# Interface mutations in a minibinder designed against SpoVG

The target is the putative septation protein SpoVG from *Clostridium perfringens*.

Target sequence: MNITDVRIRKISAEGKMKAIVSVTFENQFVVHDIKVIEGQNGLFIAMPSRKTPDGEFKDIAHPINTETREQIQKAILDEYEKVKNLDVQE

Starting binder sequence: SPSDAEVNLDLLRKKFNEWAEILEAFFPDVKKAIEALMKVRPYAAAEIYFEAMGQIMKNAPPEDQRALEKARREVLGLPQ

Here is the predicted structure of the unmutated complex.
Amino acid sequence: MNITDVRIRKISAEGKMKAIVSVTFENQFVVHDIKVIEGQNGLFIAMPSRKTPDGEFKDIAHPINTETREQIQKAILDEYEKVKNLDVQE
Amino acid sequence: SPSDAEVNLDLLRKKFNEWAEILEAFFPDVKKAIEALMKVRPYAAAEIYFEAMGQIMKNAPPEDQRALEKARREVLGLPQ
């Protein structure tokens, strides 16, 4: 499954939430509201999620294997670093 | 389960304040619930806080996940 676009929707220099991102797959399917977060030991992504009525937290959309999770994270973090360095002033 | 009296409320409040922006962005109703519970049901507030943070930090580096669990045990008065 190919990632065909990564779009940084919002970017912030301050605070722990660094970006909000959309990822398009196969030019056909998009996932919105993926967040880039700065933890104590590096950047990571969080998939869109909700709290269910029974008290559980669940991802609304998520990778189901490690290879796909790593592919998505790498694509997002690479684009975040590129945009942070090139387009932040705009 | 430990009672409300065993909760380290000062530490819970410090951790909550540190992550309040993230909680608002992900789960604003959960943030509001934690605020409402913190003085009257601090054990429940802590459990909801750490469950929400566990979801937020699910893909964080392993060191960050371990630090979250350590903080949970310290706040709830649980063995390390």
């Amino acid at each position: 499954m190919n990632i065909t676009d990564v779009r940084i929707r919002k970017i912030s220099a301050e605070g722990k939430m660094k970006a909000i991102v959309s990822v398009t797959f196969e030019n056909q399917f998009v996932v919105h509201d993926i967040k880039v977060i700065e933890g104590q030991n590096g950047l990571f992504i969080a998939m869109p999620s909700r709290k269910t009525p029974d008290g559980e937290f669940k991802d609304i959309a998520h990778p189901i294997n490690t290879e796909t999770r790593e592919q998505i994270q790498k694509a997002i973090l690479d684009e975040y670093e590129k945009v942070k360095n090139l387009d932040v002033q705009e | 389960s430990p009672s409300d009296a065993e909760v380290n409320l000062d530490l819970l409040r410090k951790k909550f304040n540190e992550w309040a922006e993230i909680l608002e962005a992900f789960f604003p109703d959960v943030k509001k619930a934690i605020e409402a519970l913190m003085k009257v049901r601090p054990y429940a507030a802590a459990e909801i806080y750490f469950e929400a943070m566990g979801q937020i930090m699910k893909n964080a580096p392993p060191e960050d996940q371990r630090a979250l669990e350590k903080a949970r045990r310290e706040v709830l008065g649980l063995p390390q």

All structures and effects described here come from computational prediction, with nothing measured in the laboratory.

## Variant 1

The starting binder receives Ile22 to Val, Ala33 to Glu and Ile48 to Leu. Ile22, in helix 2, rests against target Lys16 and Met17, while Ala33 in helix 3 and Ile48 in helix 4 make no consistent contact.

Together the mutations are expected to help, and this becomes the best design so far. Val22 keeps the same partners, Glu33 forms a salt bridge with target Lys51, and Leu48 reaches target Phe57. The added charge pairing and hydrophobic contact plausibly explain the gain, although their contributions cannot be separated.

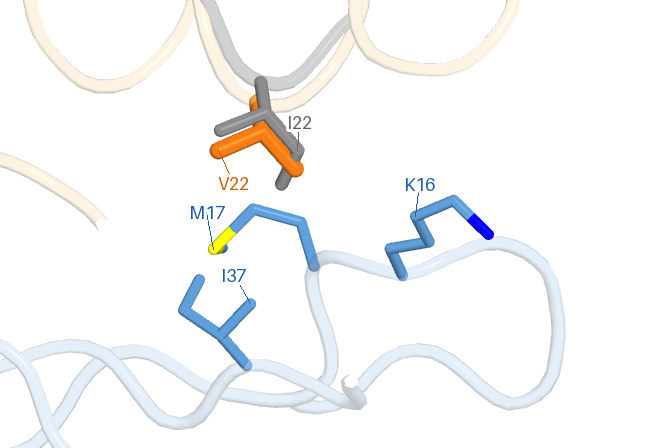
Binder Ile22 to Val beside target Lys16, Met17 and Ile37, with the old side chain gray, the new one orange and target residues blue. Throughout, dashed lines are the polar contacts of just the one model drawn; the text follows the consensus of the predictions, so the two can differ.

## Variant 2

The next mutations are Glu21 to Asp in helix 2, and Glu51 to Arg and Gln55 to Arg in helix 4. Glu21 touches target Met17, Glu51 and Gln55 lie against target Phe57, and Gln55 also meets target Ser49 and hydrogen-bonds to target Asp59.

This set is expected to help slightly and is carried forward. Asp21 hydrogen-bonds to the backbone of target Lys16 and Met17. Both arginines lie against target Phe57, with Arg55 bonding to its backbone and forming a salt bridge with target Asp59. Better polar pairing may account for the small gain.

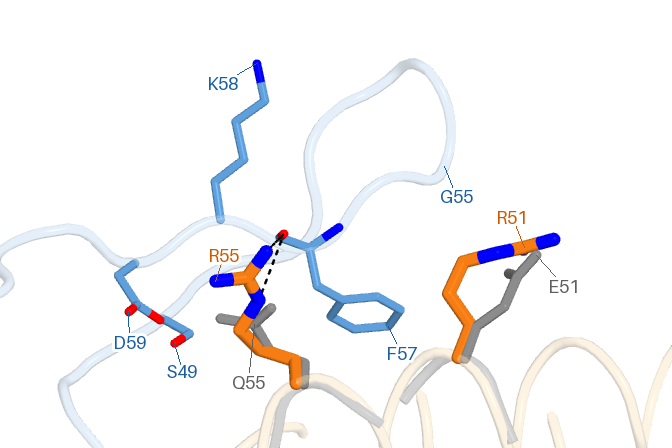
Binder Gln55 to Arg and Glu51 to Arg, with target Ser49, Phe57 and Asp59.

## Variant 3

This variant combines Ala25 to Glu, Ala52 to Val and Arg55 to Lys. Ala25, in helix 2, touches target Met17, Ala52 in helix 4 touches target Phe57, and Arg55 pairs with target Asp59.

Little change is expected, and the mutations are not kept. Glu25 extends to target Ile20 and Lys35, Val52 stays on the target ring, and Lys55 preserves the salt bridge but not the backbone hydrogen bond. Gains and losses may roughly cancel.

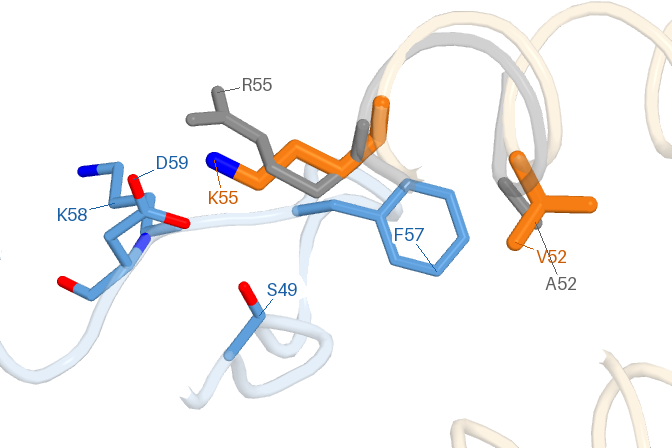
Binder Arg55 to Lys and Ala52 to Val, with target Phe57, Lys58 and Asp59.

## Variant 4

Trp19 to Asp, in helix 2, accompanies Glu33 to Gln and Arg51 to Leu. Trp19 leans on target Lys16 and Ile37, Glu33 pairs with target Lys51, and Arg51 lies along target Phe57.

The combination is expected neither to help nor to hurt, so variant 2 stands. Gln33 loses the salt bridge, Leu51 maintains the packing, and Asp19 pairs with target Lys16 in place of binder Glu18. One acid appears able to substitute for its neighbour.

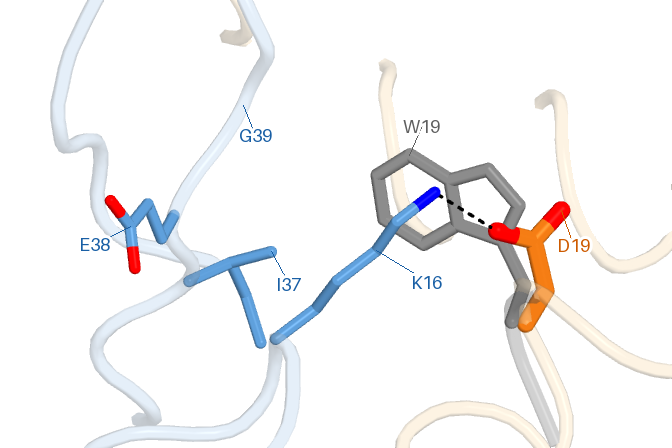
Binder Trp19 to Asp, with target Lys16 and Ile37.

## Variant 5

Here Arg51 to Leu comes with Met57 to Gln and Asn59 to Trp. In helix 4, binder Arg51 and Met57 touch target Phe57 and Phe44 respectively, and binder Asn59 in the following loop touches target Arg69.

The expected effect is neutral, and nothing is retained. Leu51 still meets target Phe57, Gln57 only grazes target Phe44, and Trp59 spans target Pro63 and Arg69. The broader loop contact either adds little or is offset by losses nearby.

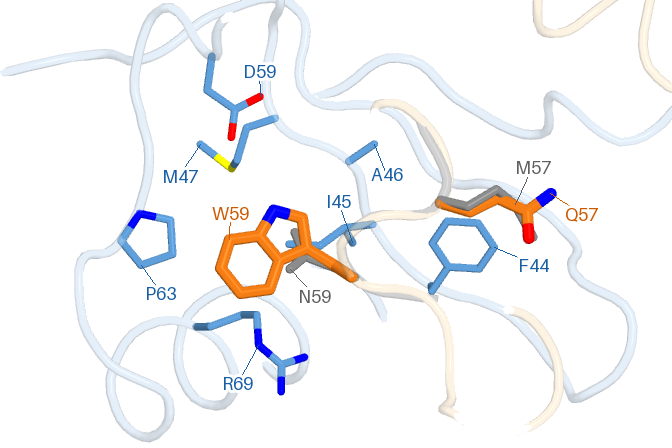
Binder Asn59 to Trp and Met57 to Gln, with target Phe44, Pro63 and Arg69.

## Variant 6

The mutations are Trp19 to Tyr, Phe27 to Leu and Arg55 to Asn. Phe27, in the loop after helix 2, sits against target Ser49, Arg50 and Phe57. Trp19 contacts target Lys16 and Ile37, and Arg55 pairs with target Asp59.

These changes are expected to hurt and are dropped. Leu27 retains only target Phe57, Tyr19 loses target Ile37, and Asn55 exchanges the salt bridge for a hydrogen bond to target Ser49. Each replacement is smaller, so reduced reach at one or more sites may be responsible.

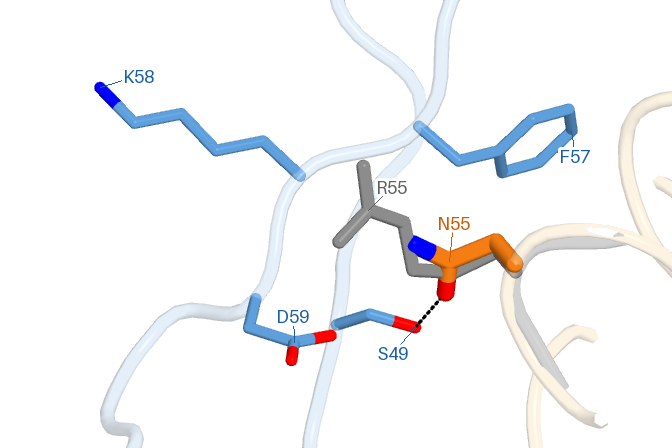
Binder Arg55 to Asn, with target Ser49, Phe57 and Asp59.

## Variant 7

Glu18 to Tyr is combined with Asn59 to Leu and Glu63 to Thr. Glu18, in helix 2, forms a salt bridge with target Lys16, Asn59 touches target Arg69, and Glu63 in helix 5 brushes target Asn41.

The set is expected to hurt, leaving variant 2 in place. Tyr18 loses the salt bridge but reaches target Gln40, Leu59 adds target Ile45, and Thr63 hydrogen-bonds to target Asn41. Binder Trp19, Pro61 and Asp64 all lose some packing, suggesting that the new contacts disturb the surrounding fit.

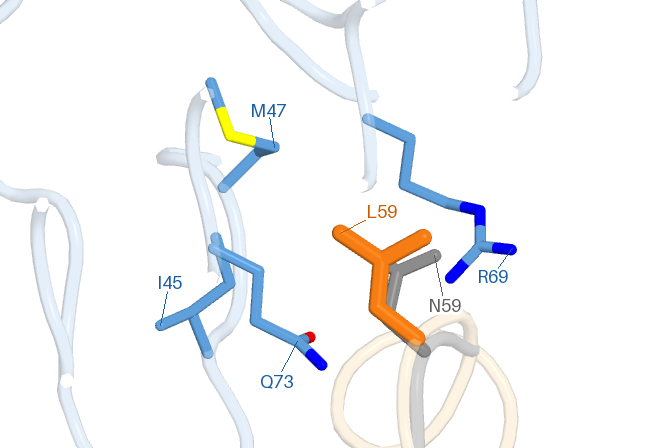
Binder Asn59 to Leu, with target Ile45 and Arg69.

## Variant 8

Trp19 to Tyr and Arg55 to Asn return, now with Pro61 to Gly. Trp19 touches target Lys16 and Ile37, Arg55 pairs with target Asp59, and the loop residue Pro61 rests on target Asn41 and Phe44.

No appreciable effect is expected, and the variant is set aside. Tyr19 keeps target Lys16, and Asn55 hydrogen-bonds to target Ser49 and the Phe57 backbone. Gly61 makes no lasting contact, and binder Asp64 lets go of target Asn41. Because the shared mutations are tolerated here, Phe27 to Leu becomes the likeliest cause of the loss in variant 6.

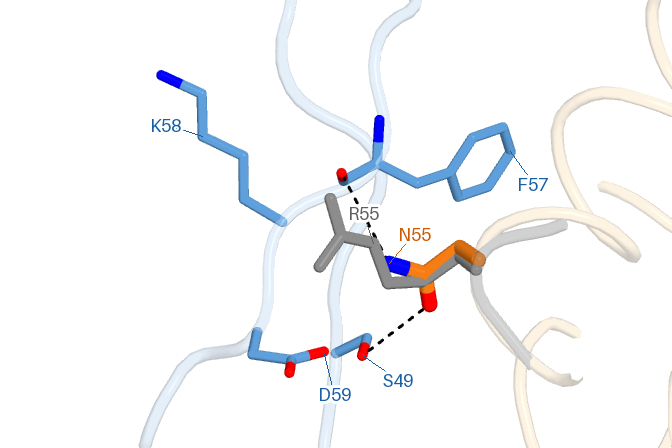
Binder Arg55 to Asn, with target Ser49, Phe57, Lys58 and Asp59.

## Variant 9

A single mutation, Glu18 to Gln, neutralises the binder side chain that pairs with target Lys16.

Predicted binding is essentially unchanged, and Glu18 stays. Gln18 scarcely reaches the lysine, so this salt bridge seems to contribute little, as is common for charge pairs that compete with water.

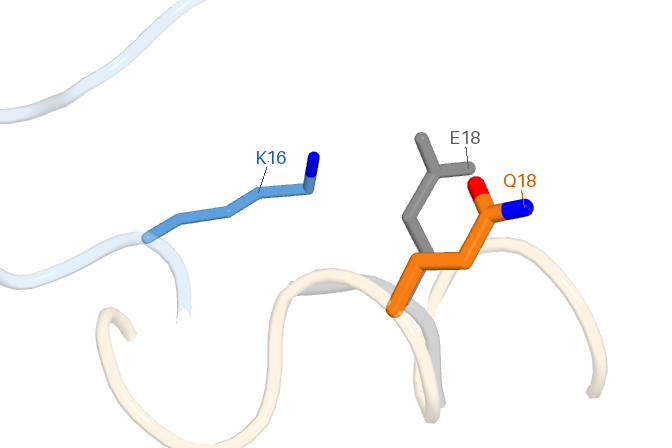
Binder Glu18 to Gln, with target Lys16.

## Variant 10

This variant carries Asp21 to Trp, Ala52 to Trp and Ala60 to Val. Asp21 bonds to the backbone of target Lys16 and Met17, Ala52 faces target Phe57, and the loop residue Ala60 faces target Phe44.

The mutations are expected to hurt severely and are discarded. The binder can no longer be placed reliably on the target, so its new contacts are unknown. Every replacement adds bulk, which makes crowding a reasonable guess.

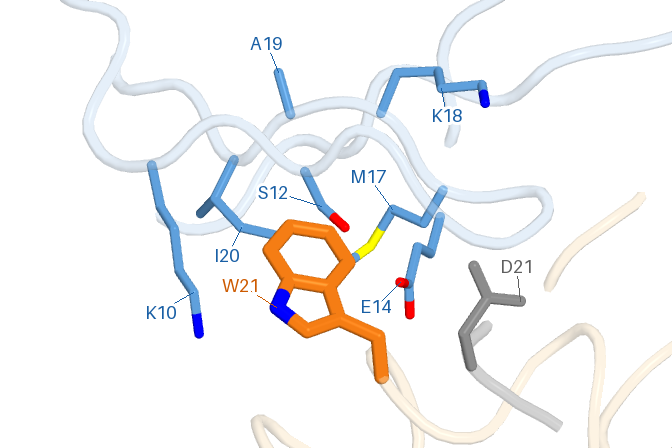
Binder Asp21 to Trp, with target Glu14, Met17 and Lys18.

## Variant 11

Val30 to Phe is made alongside Arg51 to Phe and Met57 to Leu. Val30, in helix 3, touches target Lys51 and Phe57. Binder Arg51 shares that ring, and binder Met57 meets target Phe44.

This combination is expected to hurt greatly and is not adopted. Leu57 keeps its partner, but Phe30 has no stable contact and Phe51 only skims target Gly55. The large rings probably fail to fit around target Phe57. Leucine is tolerated at position 51, so the lost charge alone is an unlikely explanation.

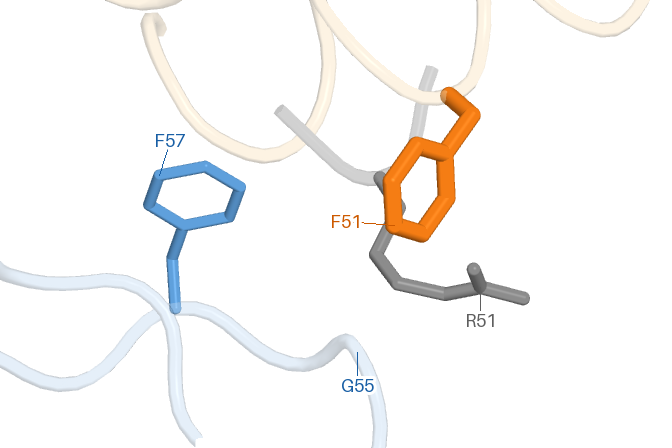
Binder Arg51 to Phe, with target Gly55 and Phe57.

## Variant 12

The mutations are Ala25 to Tyr, Phe27 to Leu and Asp64 to Arg. Ala25 touches target Met17, and Phe27 touches target Ser49, Arg50 and Phe57. Asp64, in helix 5, nestles against the target's Gly39 to Asn41 loop, hydrogen-bonding to its backbone and the Asn41 side chain.

Together they are expected to hurt badly, and none is kept. The prediction gives no dependable arrangement from which to read contacts. Arginine cannot accept hydrogen bonds as aspartate does, but the bulk of Tyr25 or the missing ring at position 27 could also contribute.

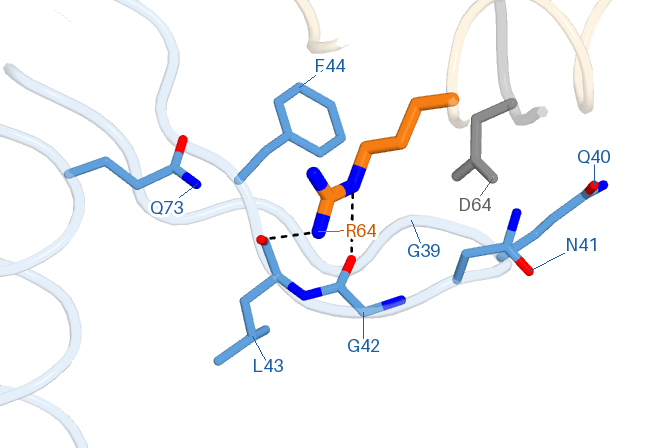
Binder Asp64 to Arg, with target Gly39, Gln40 and Asn41.

## Variant 13

Phe27 to Gln joins Ile56 to Lys and Ala60 to Val. Phe27 covers target Ser49, Arg50 and Phe57, Ile56 in helix 4 lightly contacts target Ile37, Phe44 and Ala46, and Ala60 meets target Phe44.

Variant 2 remains the best design so far, as this set is expected to hurt considerably. Gln27 retains only target Phe57, Lys56 contacts target Ser49 and Phe57, and Val60 stays on target Phe44. Binder Val30 and Glu33 lose their partners. Removing the ring, or placing a charge near a hydrophobic patch, may dislodge helix 3.

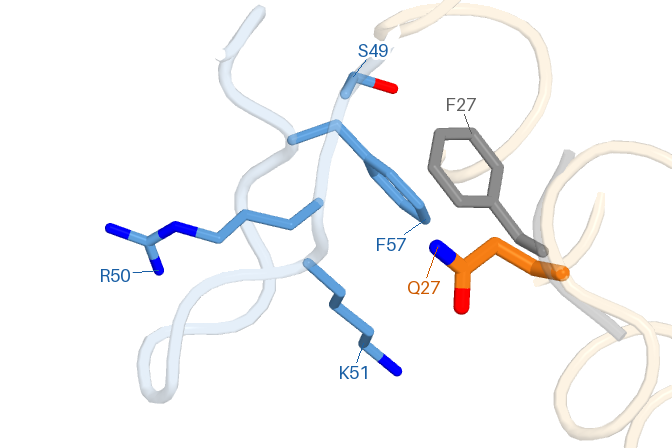
Binder Phe27 to Gln, with target Ser49, Arg50, Lys51 and Phe57.

## Variant 14

Phe26 to Glu is made alone. At the end of helix 2, Phe26 lies against target Lys35, Ile37 and Ala46.

The mutation is expected to help, giving a new best design so far. Glu26 forms a salt bridge with target Lys35 and hydrogen-bonds to the backbone of target Ser49. Elsewhere, binder Ala25 reaches target Lys35, and binder Asn59 bonds to the backbone of target Ile45. A slimmer, flexible side chain probably lets the binder settle better than the rigid ring does, and the polar contacts may add to this.

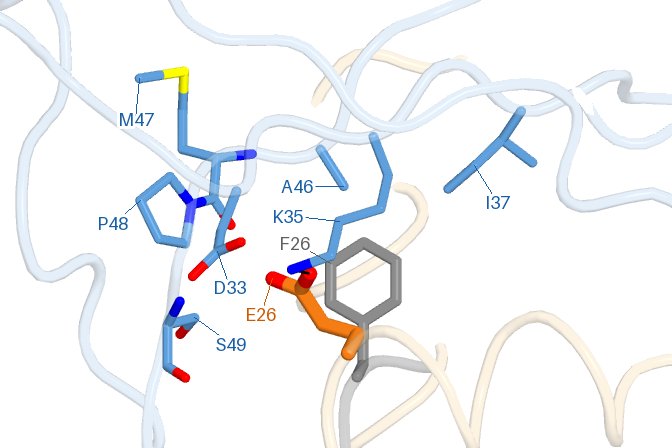
Binder Phe26 to Glu, with target Lys35, Ile37, Ala46 and Ser49.

## Variant 15

Variant 14 now receives Phe27 to Val, Leu48 to Met and Arg55 to Glu. All three original residues touch target Phe57. Phe27 also meets target Ser49 and Arg50, Leu48 meets target Lys51, and Arg55 pairs with target Asp59.

The set is expected to hurt slightly and is dropped. Val27 keeps only target Phe57, Met48 makes marginal contact, and Glu55 bonds to the backbone of target Asp59 while sitting near its negative charge. Thinner packing and repulsion may be partly offset by new hydrogen bonds, including those from binder Ala25 and Glu26.

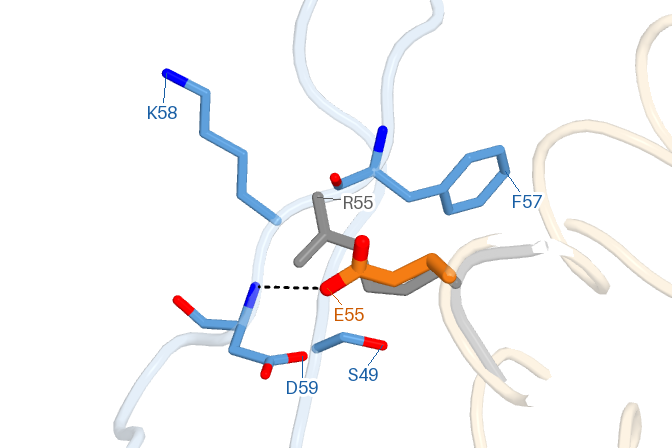
Binder Arg55 to Glu, with target Phe57 and Asp59.

## Variant 16

This variant combines Trp19 to Tyr, Glu26 to Met and Asp64 to Glu. Trp19 touches target Lys16 and Ile37, Glu26 pairs with target Lys35, and Asp64 bonds to target Gln40 and Asn41.

Neither help nor harm is expected, so variant 14 stands. Tyr19 keeps target Lys16, Glu64 preserves the loop hydrogen bonds, and Met26 lies against target Lys35 and Ala46. Unless the other mutations compensate, this suggests that shape matters at position 26 and that its salt bridge is dispensable.

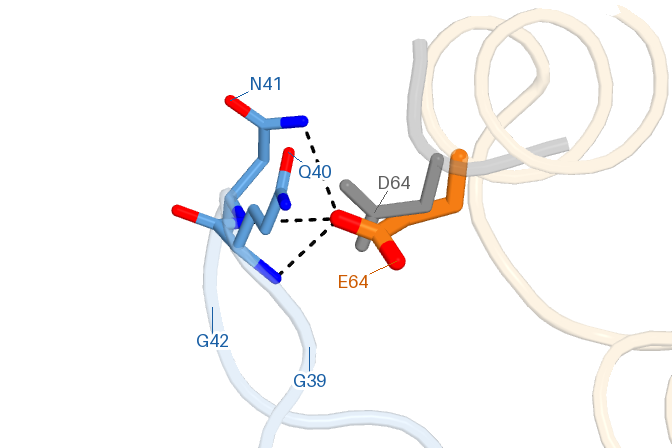
Binder Asp64 to Glu, with target Gly39, Gln40 and Asn41.

## Variant 17

Val22 to Asp comes with Asn59 to Gln and Asp64 to Leu. Val22 sits among target Lys16, Met17 and Ile37, Asn59 bonds to the backbone of target Ile45, and Asp64 bonds to target Gln40 and Asn41.

These mutations are expected to hurt sharply and are rejected. The modelled complex is too uncertain to assign contacts. Plausible causes include a charge placed against hydrophobic side chains at position 22 and the loss of hydrogen-bond acceptors at position 64.

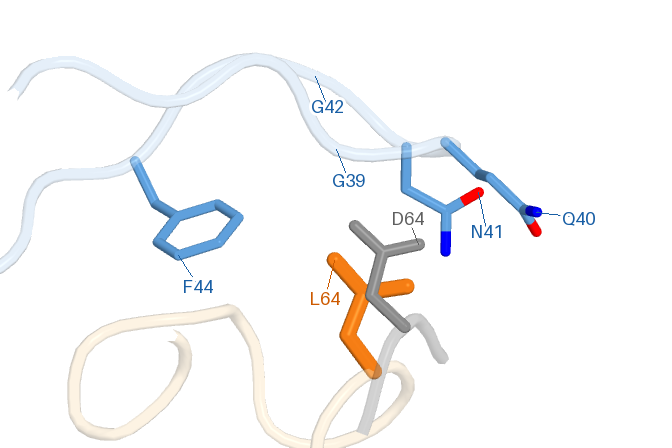
Binder Asp64 to Leu, with target Gln40, Asn41 and Phe44.

## Variant 18

Phe27 to His changes only the binder ring that rests on target Ser49, Arg50 and Phe57.

It is expected to make little difference, and Phe27 is retained. His27 keeps the same partners and adds a hydrogen bond to target Ser49. Leucine, glutamine and valine appear here only in poorer variants, so a flat aromatic ring seems to matter more than hydrophobicity, although none of those is tested alone.

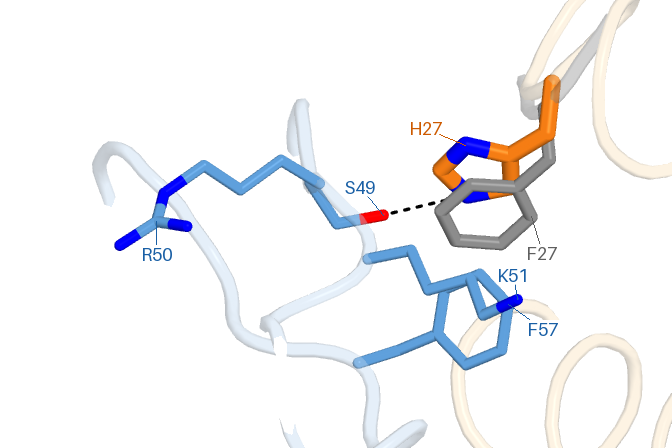
Binder Phe27 to His, with target Ser49, Arg50 and Phe57.

## Variant 19

Ala25 to Trp replaces a binder methyl group that touches target Met17 and Lys35.

On its own, this mutation is expected to hurt, and it is not kept. Trp25 additionally reaches target Lys10 and Ile20, but binder Glu26 and Arg51 lose their hydrogen bonds to the backbone of target Ser49 and Gly55 respectively. The bulky ring may shift the binder in a way that the flexible glutamate of variant 3 does not.

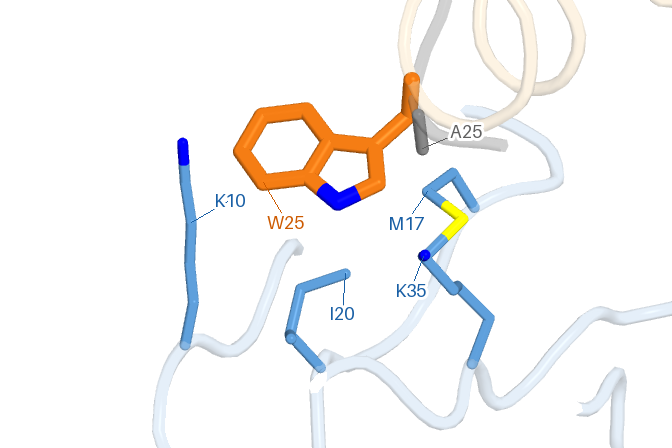
Binder Ala25 to Trp, with target Lys10, Met17, Ile20 and Lys35.

## The resulting design and the target's preferences

The best design overall is variant 14, which is predicted to be far better than the start. It carries Glu21 to Asp, Ile22 to Val, Phe26 to Glu, Ala33 to Glu, Ile48 to Leu, Glu51 to Arg and Gln55 to Arg.

Final binder sequence: SPSDAEVNLDLLRKKFNEWADVLEAEFPDVKKEIEALMKVRPYAAAELYFRAMGRIMKNAPPEDQRALEKARREVLGLPQ

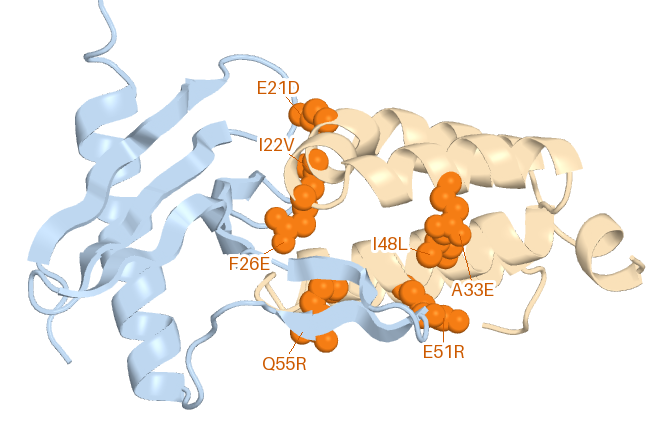
The final complex, with the target pale blue, the binder pale orange and side chains that differ from the start as orange spheres.

The predictions favor a binder that closely surrounds target Phe57. On the binder, this means an aromatic ring at 27, compact side chains at 30 and 52, leucine at 48, and arginine or leucine at 51. Binder Glu33 and Arg55 complement target Lys51 and Asp59, though neutral amides are tolerated at both positions in combination with other mutations.

Along binder helix 2, the favored pattern is aspartate at 21 for the target backbone, valine at 22 against target Met17 and Ile37, alanine at 25, and a flexible glutamate or methionine at 26 beside target Lys35. In helix 5, an acid at 64 suits the target loop around Gln40.

The predictions argue most directly against large rings at binder positions 25 and 26. With less certainty, because the mutations come in groups, they also disfavor losing the ring at 27 or the acid at 64, placing charges at 22 or 56, and adding large rings at 21, 30, 51 or 52 or a branched side chain at 60.